Student: What surface does this nanobody cover?

Tutor: It covers a mostly helical face of an excisionase family DNA-binding protein from Erysipelotrichales, where nonpolar side chains lie beside charged ones.

Student: Here are the sequences, each numbered sequentially, with no antibody numbering scheme.

Target: MAKKILLRASDVAEMLDVSISKAYKIIHEANEKLEKMNKLTIRGRIPYEYLNDILYFSESKVNKEDE

Starting binder: QVQLQESGGGLVQAGGSLRLSCAASGNIDTILSMGWYRQAPGKEREFVAAINRQGNTNYADSVKGRFTISRDNAKNTVYLQMNSLKPEDTAVYYCASNGGLYWGQGTQVTVSS

Predicted complex (target, then binder):
Amino acid sequence: MAKKILLRASDVAEMLDVSISKAYKIIHEANEKLEKMNKLTIRGRIPYEYLNDILYFSESKVNKEDE
Amino acid sequence: QVQLQESGGGLVQAGGSLRLSCAASGNIDTILSMGWYRQAPGKEREFVAAINRQGNTNYADSVKGRFTISRDNAKNTVYLQMNSLKPEDTAVYYCASNGGLYWGQGTQVTVSS
């Protein structure tokens, strides 16, 4: 199993230059999507690779077969 | 929730140009990036272009030099300028946010030979 780097809201806020409140919203929405894809999530955390996929529309771990 | 509305699709001759638009509404504060995918009949959906809040862009190799993505922050709208269109660009073009968290309904682009 590949090692994951998990970011906290403070990490996301600093990385993206957004408020902590906005960072929590971002993490929440991303994790809701992952859960709908039957992927494990940790509340208040987001995998760095998934955040990077969001920022650049890359396909590191997203299965496009869904829906 | 985020709603995405595409426009600008249609029929165009090879060598021609089209400009697609995608307007975002709803909880737009959480949008980090917007972009385009496309899907031709019988093919997998493929990435086309994206732009993020920092202004970084990403393009599929097949469209580099022909397509340009841009953003109007005031209108929460992204544009895809498609030049030098080829029949193989024919597809339904989907606007997406955050790499696919939210999707538009798609707009048909047909490039005649």
């Amino acid at each position: 199993m590949a090692k994951k780097i998990l970011l906290r809201a403070s990490d996301v806020a600093e990385m993206l230059d957004v408020s902590i409140s906005k960072a929590y919203k971002i993490i929440h929405e991303a994790n809701e999507k992952l859960e709908k894809m039957n992927k494990l999530t940790i509340r208040g955390r987001i995998p760095y690779e998934y955040l990077n996929d969001i920022l650049y529309f890359s396909e590191s771990k997203v299965n496009k077969e869904d829906e | 929730q985020v709603q995405l509305q595409e426009s600008g699709g249609g029929l165009v001759q090879a060598g021609g140009s089209l400009r697609l638009s995608c307007a975002a509404s709803g909880n737009i504060d959480t949008i980090l990036s917007m972009g385009w995918y496309r899907q031709a009949p019988g093919k997998e959906r493929e990435f086309v272009a994206a732009i993020n809040r920092q202004g970084n862009t990403n393009y599929a190799d097949s469209v580099k030099g022909r397509f340009t993505i841009s953003r109007d922050n005031a209108k929460n709208t992204v544009y895809l300028q498609m030049n030098s269109l080829k029949p193989e660009d024919t597809a339904v073009y989907y606007c997406a946010s955050n790499g696919g968290l939210y999707w538009g309904q798609g707009t048909q682009v047909t490039v005649s030979s």

How is each candidate judged?

Tutor: It is compared with the template, the best design so far. Structures and binding changes alike come from a model's assessment of each interface, not from measurement.

Student: The first candidate has Q54F in CDR2 and G99P in CDR3. Gln54 grazes target Met15 and Tyr56, and Gly99 grazes target Asp53, Ile54 and Phe57. What happens?

Tutor: The pair is predicted to be neutral, so the template stays. Phe54 packs against target Leu16 and Leu55, and Pro99 against target Ile54 and Phe57. The contacts don't explain why this extra packing brings nothing.

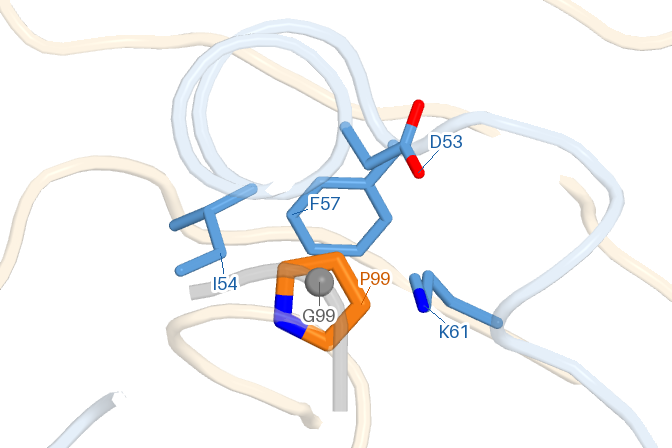
G99P beside target Asp53, Ile54 and Phe57, with the old side chain gray, the new one orange and target residues blue. Dashes in these pictures mark polar contacts in a single prediction; some don't hold up in repeat predictions, and the text doesn't count them.

Student: What about Q54L with L101N? Leu101, in CDR3, rests against target Lys33.

Tutor: Predicted affinity increases, and this becomes the template. Leu54 reaches target Leu16, while Asn101 keeps the Lys33 contact. Binder Asp29 gains a salt bridge to target Lys25, binder Tyr102 hydrogen-bonds to target Glu29, and binder Arg53 no longer sits near the like charge of target Lys22. Leucine meeting leucine plausibly helps, but neither swap is isolated.

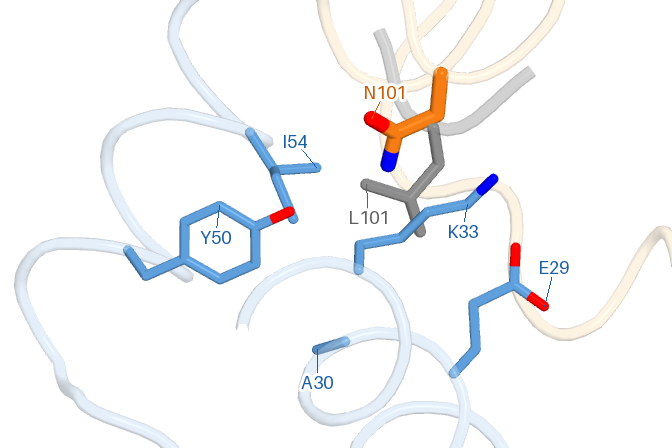
L101N near target Glu29, Lys33 and Tyr50.

Student: Next come S97N and Y102R in CDR3. Ser97 has no steady contact; Tyr102 bonds to target Glu29 and packs against it and Lys33.

Tutor: They are expected to hurt. Neither new residue holds on to the target. Arginine could in principle pair with Glu29 but doesn't here, so losing the tyrosine's contacts is the likely cost.

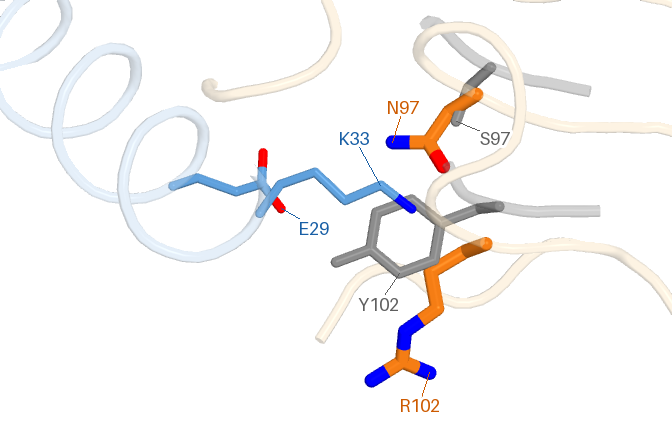
Y102R and S97N with target Glu29 and Lys33.

Student: And N98D with G99F? In CDR3, Asn98 lies against target Ile54, and Gly99 brushes target Phe57.

Tutor: That is a large predicted loss, and the model cannot place the binder reliably. A charge beside nonpolar Ile54 may be costly, or the new ring may crowd the loop.

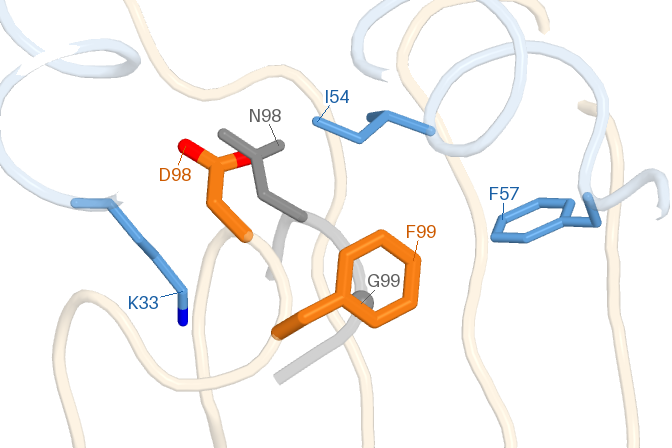
G99F and N98D with target Lys33, Ile54 and Phe57.

Student: How do L32F and Y102D fare? Leu32, in CDR1, nestles among target Leu16, Ile26, Ile54 and Leu55, while Tyr102 holds target Glu29.

Tutor: Predicted affinity decreases sharply, leaving no trustworthy arrangement. Phenylalanine may be too big for that hydrophobic pocket, and aspartate could repel Glu29.

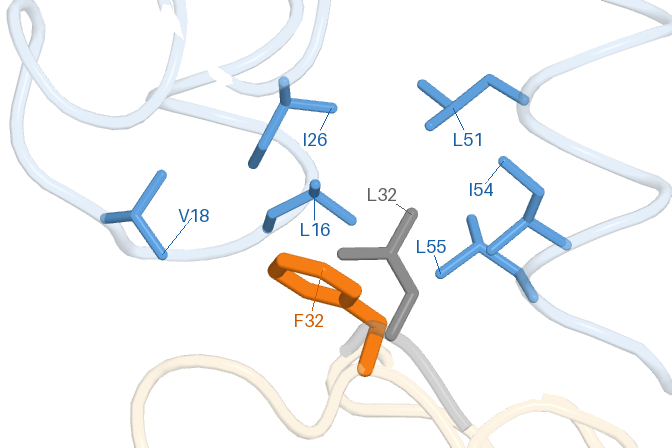
L32F among target Leu16, Ile26, Ile54 and Leu55.

Student: Now R53I with G99N. Arg53, in CDR2, leans on target Val18, and Gly99 still only skims target Phe57.

Tutor: This candidate outperforms the template in silico and replaces it. Ile53 joins binder Leu54 on target Leu16. Asn99 hydrogen-bonds to the backbone of target Asp53 and packs against target Phe57 and Lys61. A nonpolar residue on a nonpolar patch and a new polar anchor could both contribute, although binder Asn56 loses a hydrogen bond to target Tyr56.

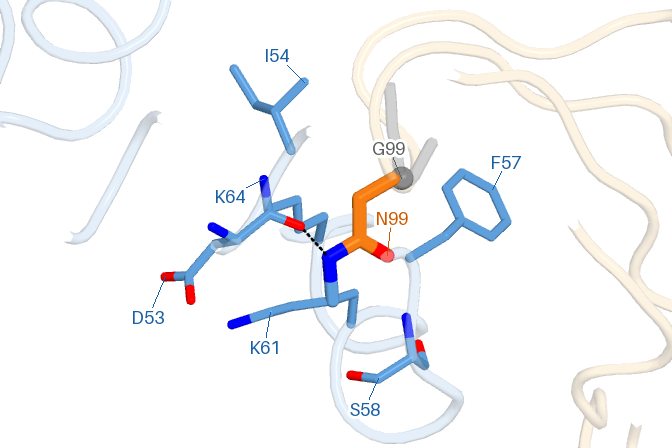
G99N beside target Asp53, Phe57 and Lys61.

Student: Suppose L54F and N99P replace that leucine on target Leu16 and that asparagine bonded to target Asp53?

Tutor: They are predicted to be strongly deleterious. The binder shifts, with Phe54 on target Leu16 and Leu55, and Pro99 on target Glu29, Ala30 and Ile54. Proline cannot donate the hydrogen bond, and binder Ile53 leaves Leu16. These same residues are neutral in the first candidate, but here they probably displace more useful ones.

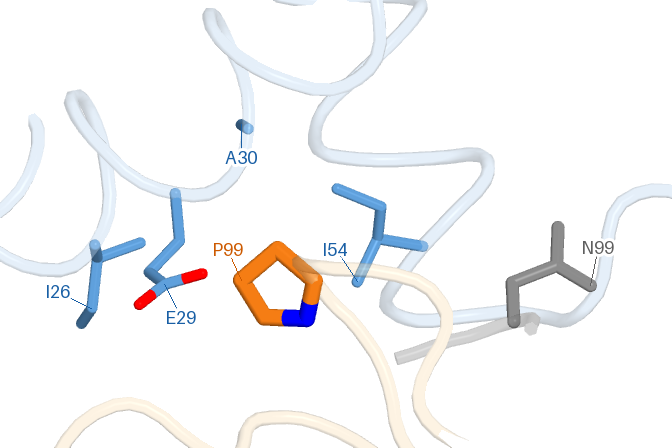
N99P with target Glu29, Ala30 and Ile54.

Student: What of L54G and N98M? The old residues touch target Leu16 and Ile54, respectively.

Tutor: The result is a predicted loss, with the binder repositioned. Met98 still meets target Ile54, but Gly54 has no lasting contact. Uncovering part of Leu16 is a plausible cause, though the methionine may share responsibility.

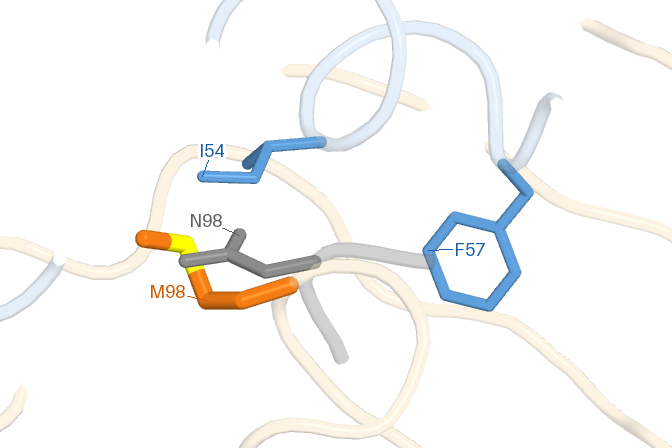
N98M beside target Ile54 and Phe57.

Student: Then G35S and N52H. Gly35, in CDR1, hardly reaches target Phe57; Asn52, in CDR2, packs against target Leu55 and bonds to its backbone.

Tutor: They are expected to hurt badly, and no dependable complex emerges. Histidine may not reproduce asparagine's bonding geometry, and serine may take up room beside Phe57.

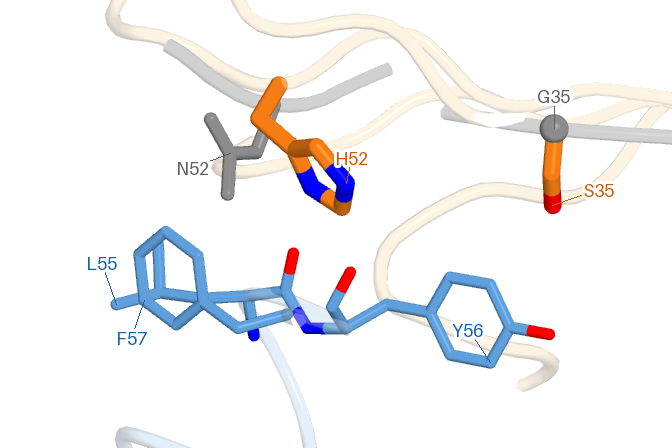
N52H and G35S with target Leu55, Tyr56 and Phe57.

Student: How about L54D with N101E? Leu54 covers target Leu16. Asn101 now bonds to target Tyr50 and, through its own backbone, to target Lys33.

Tutor: Predicted affinity decreases steeply, and the binder's position is uncertain. Aspartate would have to shed water to lie against leucine, and a nearby lysine evidently doesn't guarantee that glutamate will suit.

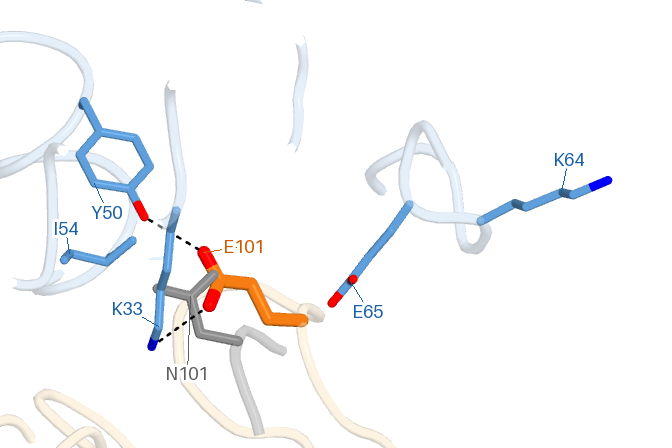
N101E near target Lys33, Tyr50 and Ile54.

Student: Take T30K and L32Y in CDR1. Thr30 sits against target Lys25 and Glu29, and Leu32 occupies the hydrophobic pocket.

Tutor: The candidate underperforms by a wide margin in silico. The binder moves: Tyr32 lands on target Leu34, Pro47, Glu49 and Tyr50, while Lys30 just brushes Glu49. The salt bridge to Lys25 disappears. Perhaps the pocket cannot take the ring, or the two lysines repel.

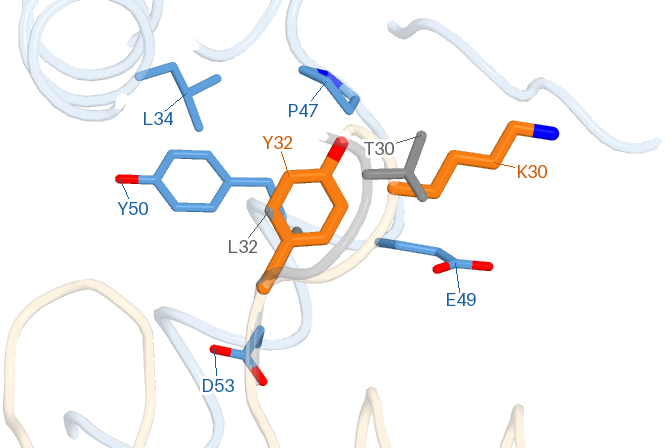
L32Y and T30K with target Leu34, Pro47, Glu49 and Tyr50.

Student: And L32W with S33I? Beside Leu32 in its pocket, binder Ser33 hydrogen-bonds to the backbone of target Ile54.

Tutor: A large loss is predicted, without a credible binding arrangement. Every aromatic at binder position 32 accompanies a steep decline, suggesting a size limit, though none comes alone. Isoleucine also lacks serine's hydroxyl.

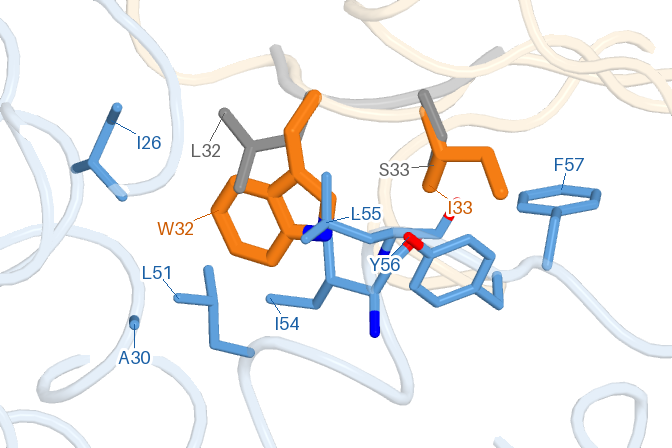
L32W and S33I with target Ile26, Ile54 and Leu55.

Student: What do N98Y and N99W do? Asn98 touches target Ile54, while Asn99 holds the target's Asp53 backbone and touches Phe57 and Lys61.

Tutor: They are predicted to be highly deleterious. Tyr98 packs against target Ile54 and Phe57, and Trp99 against target Ala30, Lys33, Tyr50 and Ile54. But the Asp53 bond goes, binder Leu32 loses target Leu16, and binder Asn101 loses Lys33. The rings seem to gain contact at their neighbors' expense.

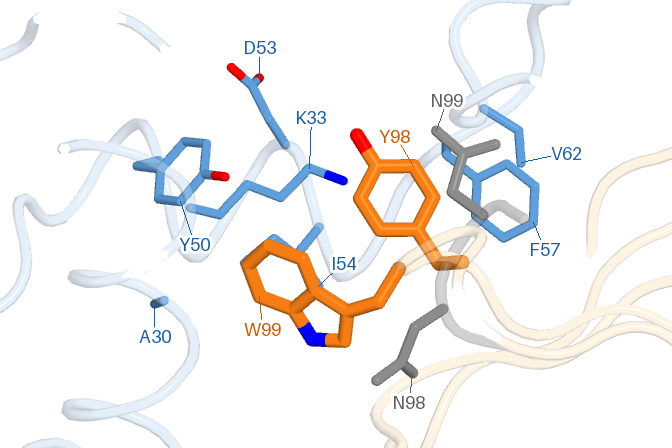
N99W and N98Y with target Lys33, Tyr50, Ile54 and Phe57.

Student: Consider S33Q and Y102F. The old residues hydrogen-bond to the target's Ile54 backbone and to Glu29, respectively.

Tutor: Predicted affinity decreases markedly. Gln33 keeps the backbone bond and reaches target Phe57, but the binder shifts, and its framework residues Tyr37 and Phe47 lose that ring. Phe102 touches Glu29 without a hydroxyl to bond with. Both crowding and the missing bond may matter.

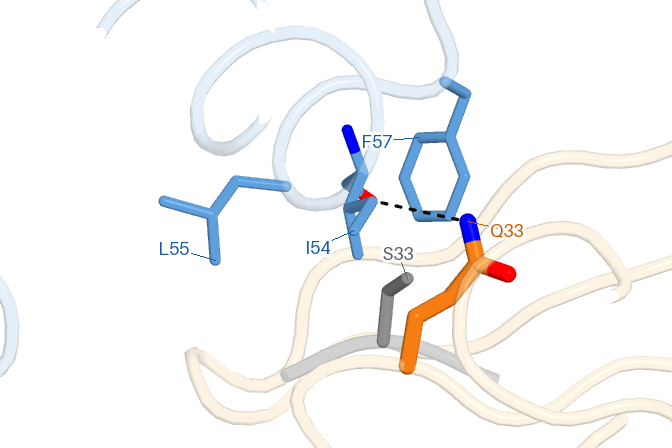
S33Q beside target Ile54, Leu55 and Phe57.

Student: What about D29T and L32G in CDR1? Asp29 touches target Lys22 and pairs with Lys25, and Leu32 fills the pocket.

Tutor: This is a heavy predicted loss, with no reliable placement. Threonine cannot form the salt bridge, and glycine would leave the pocket empty, so shrinking this residue looks no better than enlarging it.

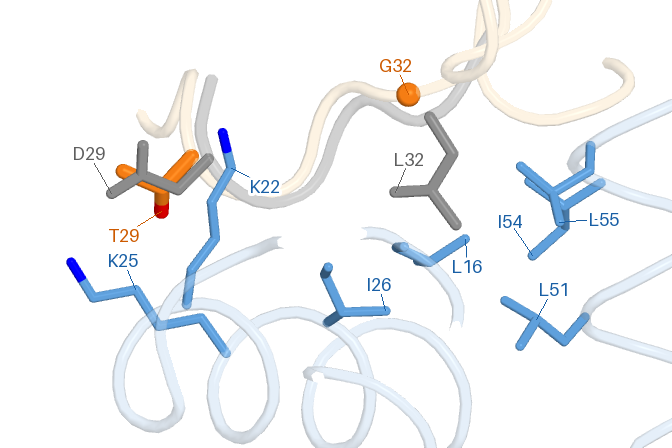
L32G and D29T with target Leu16, Lys25, Ile26 and Leu55.

Student: Next are A50V and I53L in CDR2. Ala50 touches target Phe57, and Ile53 touches target Leu16.

Tutor: Predicted affinity is essentially unchanged, and the template stays. Val50 adds target Tyr56 and Leu53 keeps Leu16, while binder Leu32 loses target Leu55. These positions appear to tolerate similar aliphatic residues, unless opposing effects cancel.

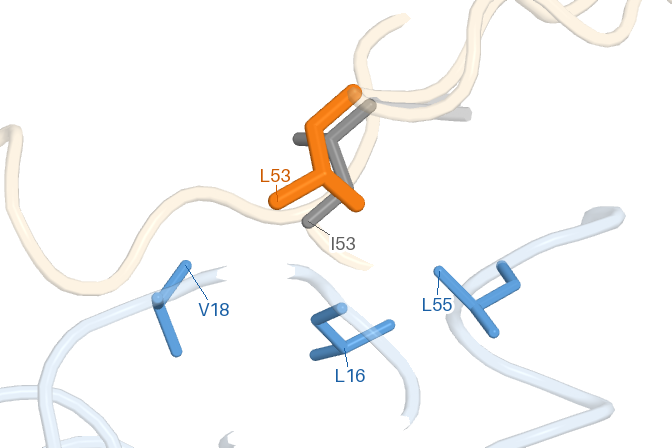
I53L near target Leu16, Val18 and Leu55.

Student: And N99G with N101S? Those asparagines bond to the target's Asp53 backbone and to Tyr50 and Lys33, respectively.

Tutor: The pair underperforms in silico. Gly99 only skims target Ile54, Phe57 and Val62. Ser101 keeps Lys33 but misses Tyr50. The two lost hydrogen bonds probably account for it.

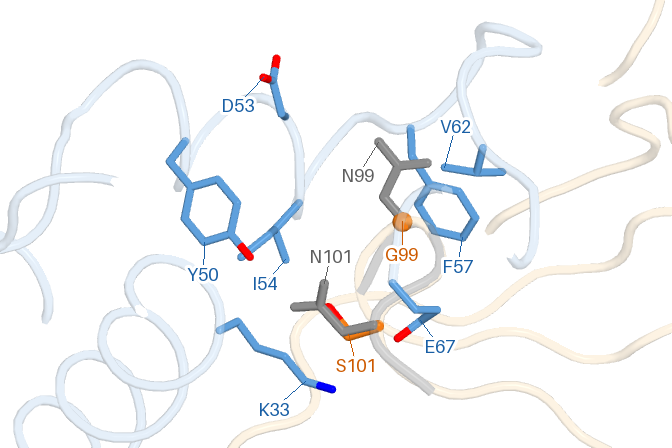
N99G and N101S with target Lys33, Tyr50, Asp53 and Phe57.

Student: How about N98W with N101E? Asn98 rests on target Ile54, and Asn101 links target Lys33 and Tyr50.

Tutor: They are expected to hurt considerably. Trp98 spreads across target Glu29, Ala30, Lys33 and Ile54, while Glu101 touches Lys33 without a salt bridge and loses both hydrogen bonds. In CDR1, Asp29, Thr30 and Leu32 each lose a contact, so the bulk may be unseating that loop.

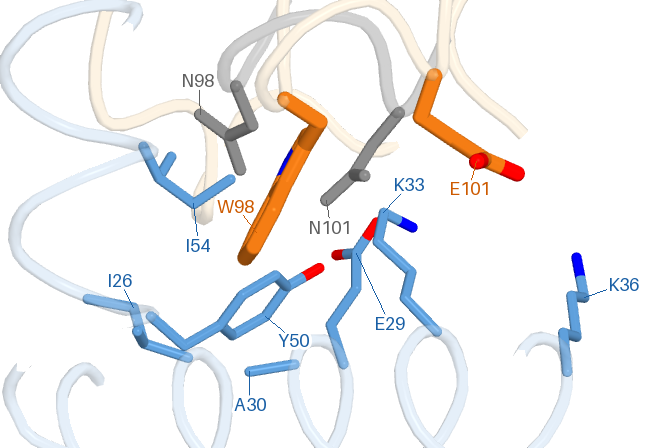
N98W and N101E with target Glu29, Lys33, Tyr50 and Ile54.

Student: What happens with L32I and N101M? Leu32 sits among target Leu16, Ile26, Ile54 and Leu55, and Asn101 bonds to target Lys33 and Tyr50.

Tutor: They are predicted to be beneficial, and both are kept. Ile32 retains all the pocket contacts. Met101 trades hydrogen bonds for packing against target Glu29, Ala30, Lys33, Tyr50 and Ile54, and binder Asn99 adds a bond to the target's Ser58 backbone. Flexible methionine may follow the surface between the helices well, though the credit cannot be divided.

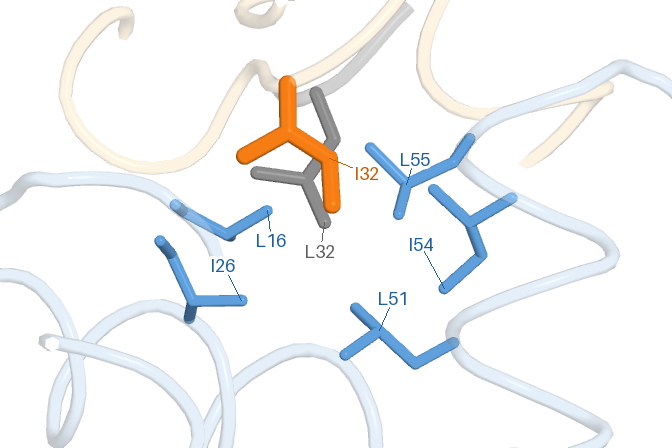
L32I among target Leu16, Ile26, Ile54 and Leu55.

Student: Which design is best overall?

Tutor: That last one, carrying L32I, R53I, Q54L, G99N and L101M relative to the start. It shows a large predicted gain, and its interface is modelled with confidence.

Final binder: QVQLQESGGGLVQAGGSLRLSCAASGNIDTIISMGWYRQAPGKEREFVAAINILGNTNYADSVKGRFTISRDNAKNTVYLQMNSLKPEDTAVYYCASNNGMYWGQGTQVTVSS

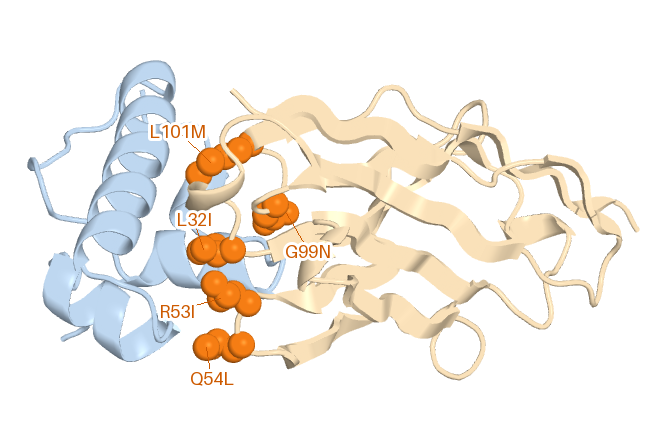
The final complex, with the target pale blue, the binder pale orange and side chains that differ from the start as orange spheres.

Student: So what does this target want from a binder?

Tutor: The predictions favor medium-sized nonpolar side chains on its hydrophobic patches: isoleucine or leucine at binder position 32 for the pocket, aliphatic residues at 53 and 54 over target Leu16, and methionine at 101 between the helices. Binder Tyr37, Phe47, Ala50 and Ala96 surround target Phe57.

They also favor compact polar residues, binder Ser33, Asn52 and Asn99, bonding to the target backbone from Asp53 to Ser58. At the edge, binder Asp29 pairs with target Lys25, and the hydroxyls of binder Thr30 and Tyr102 meet target Glu29.

They disfavor aromatics or glycine at binder position 32, large rings at 98 and 99, acids at 54, 98, 101 and 102, and replacing Asn98 or Tyr102 with any residue tried. Because the swaps come in pairs, these patterns are firmer than the verdict on any single residue.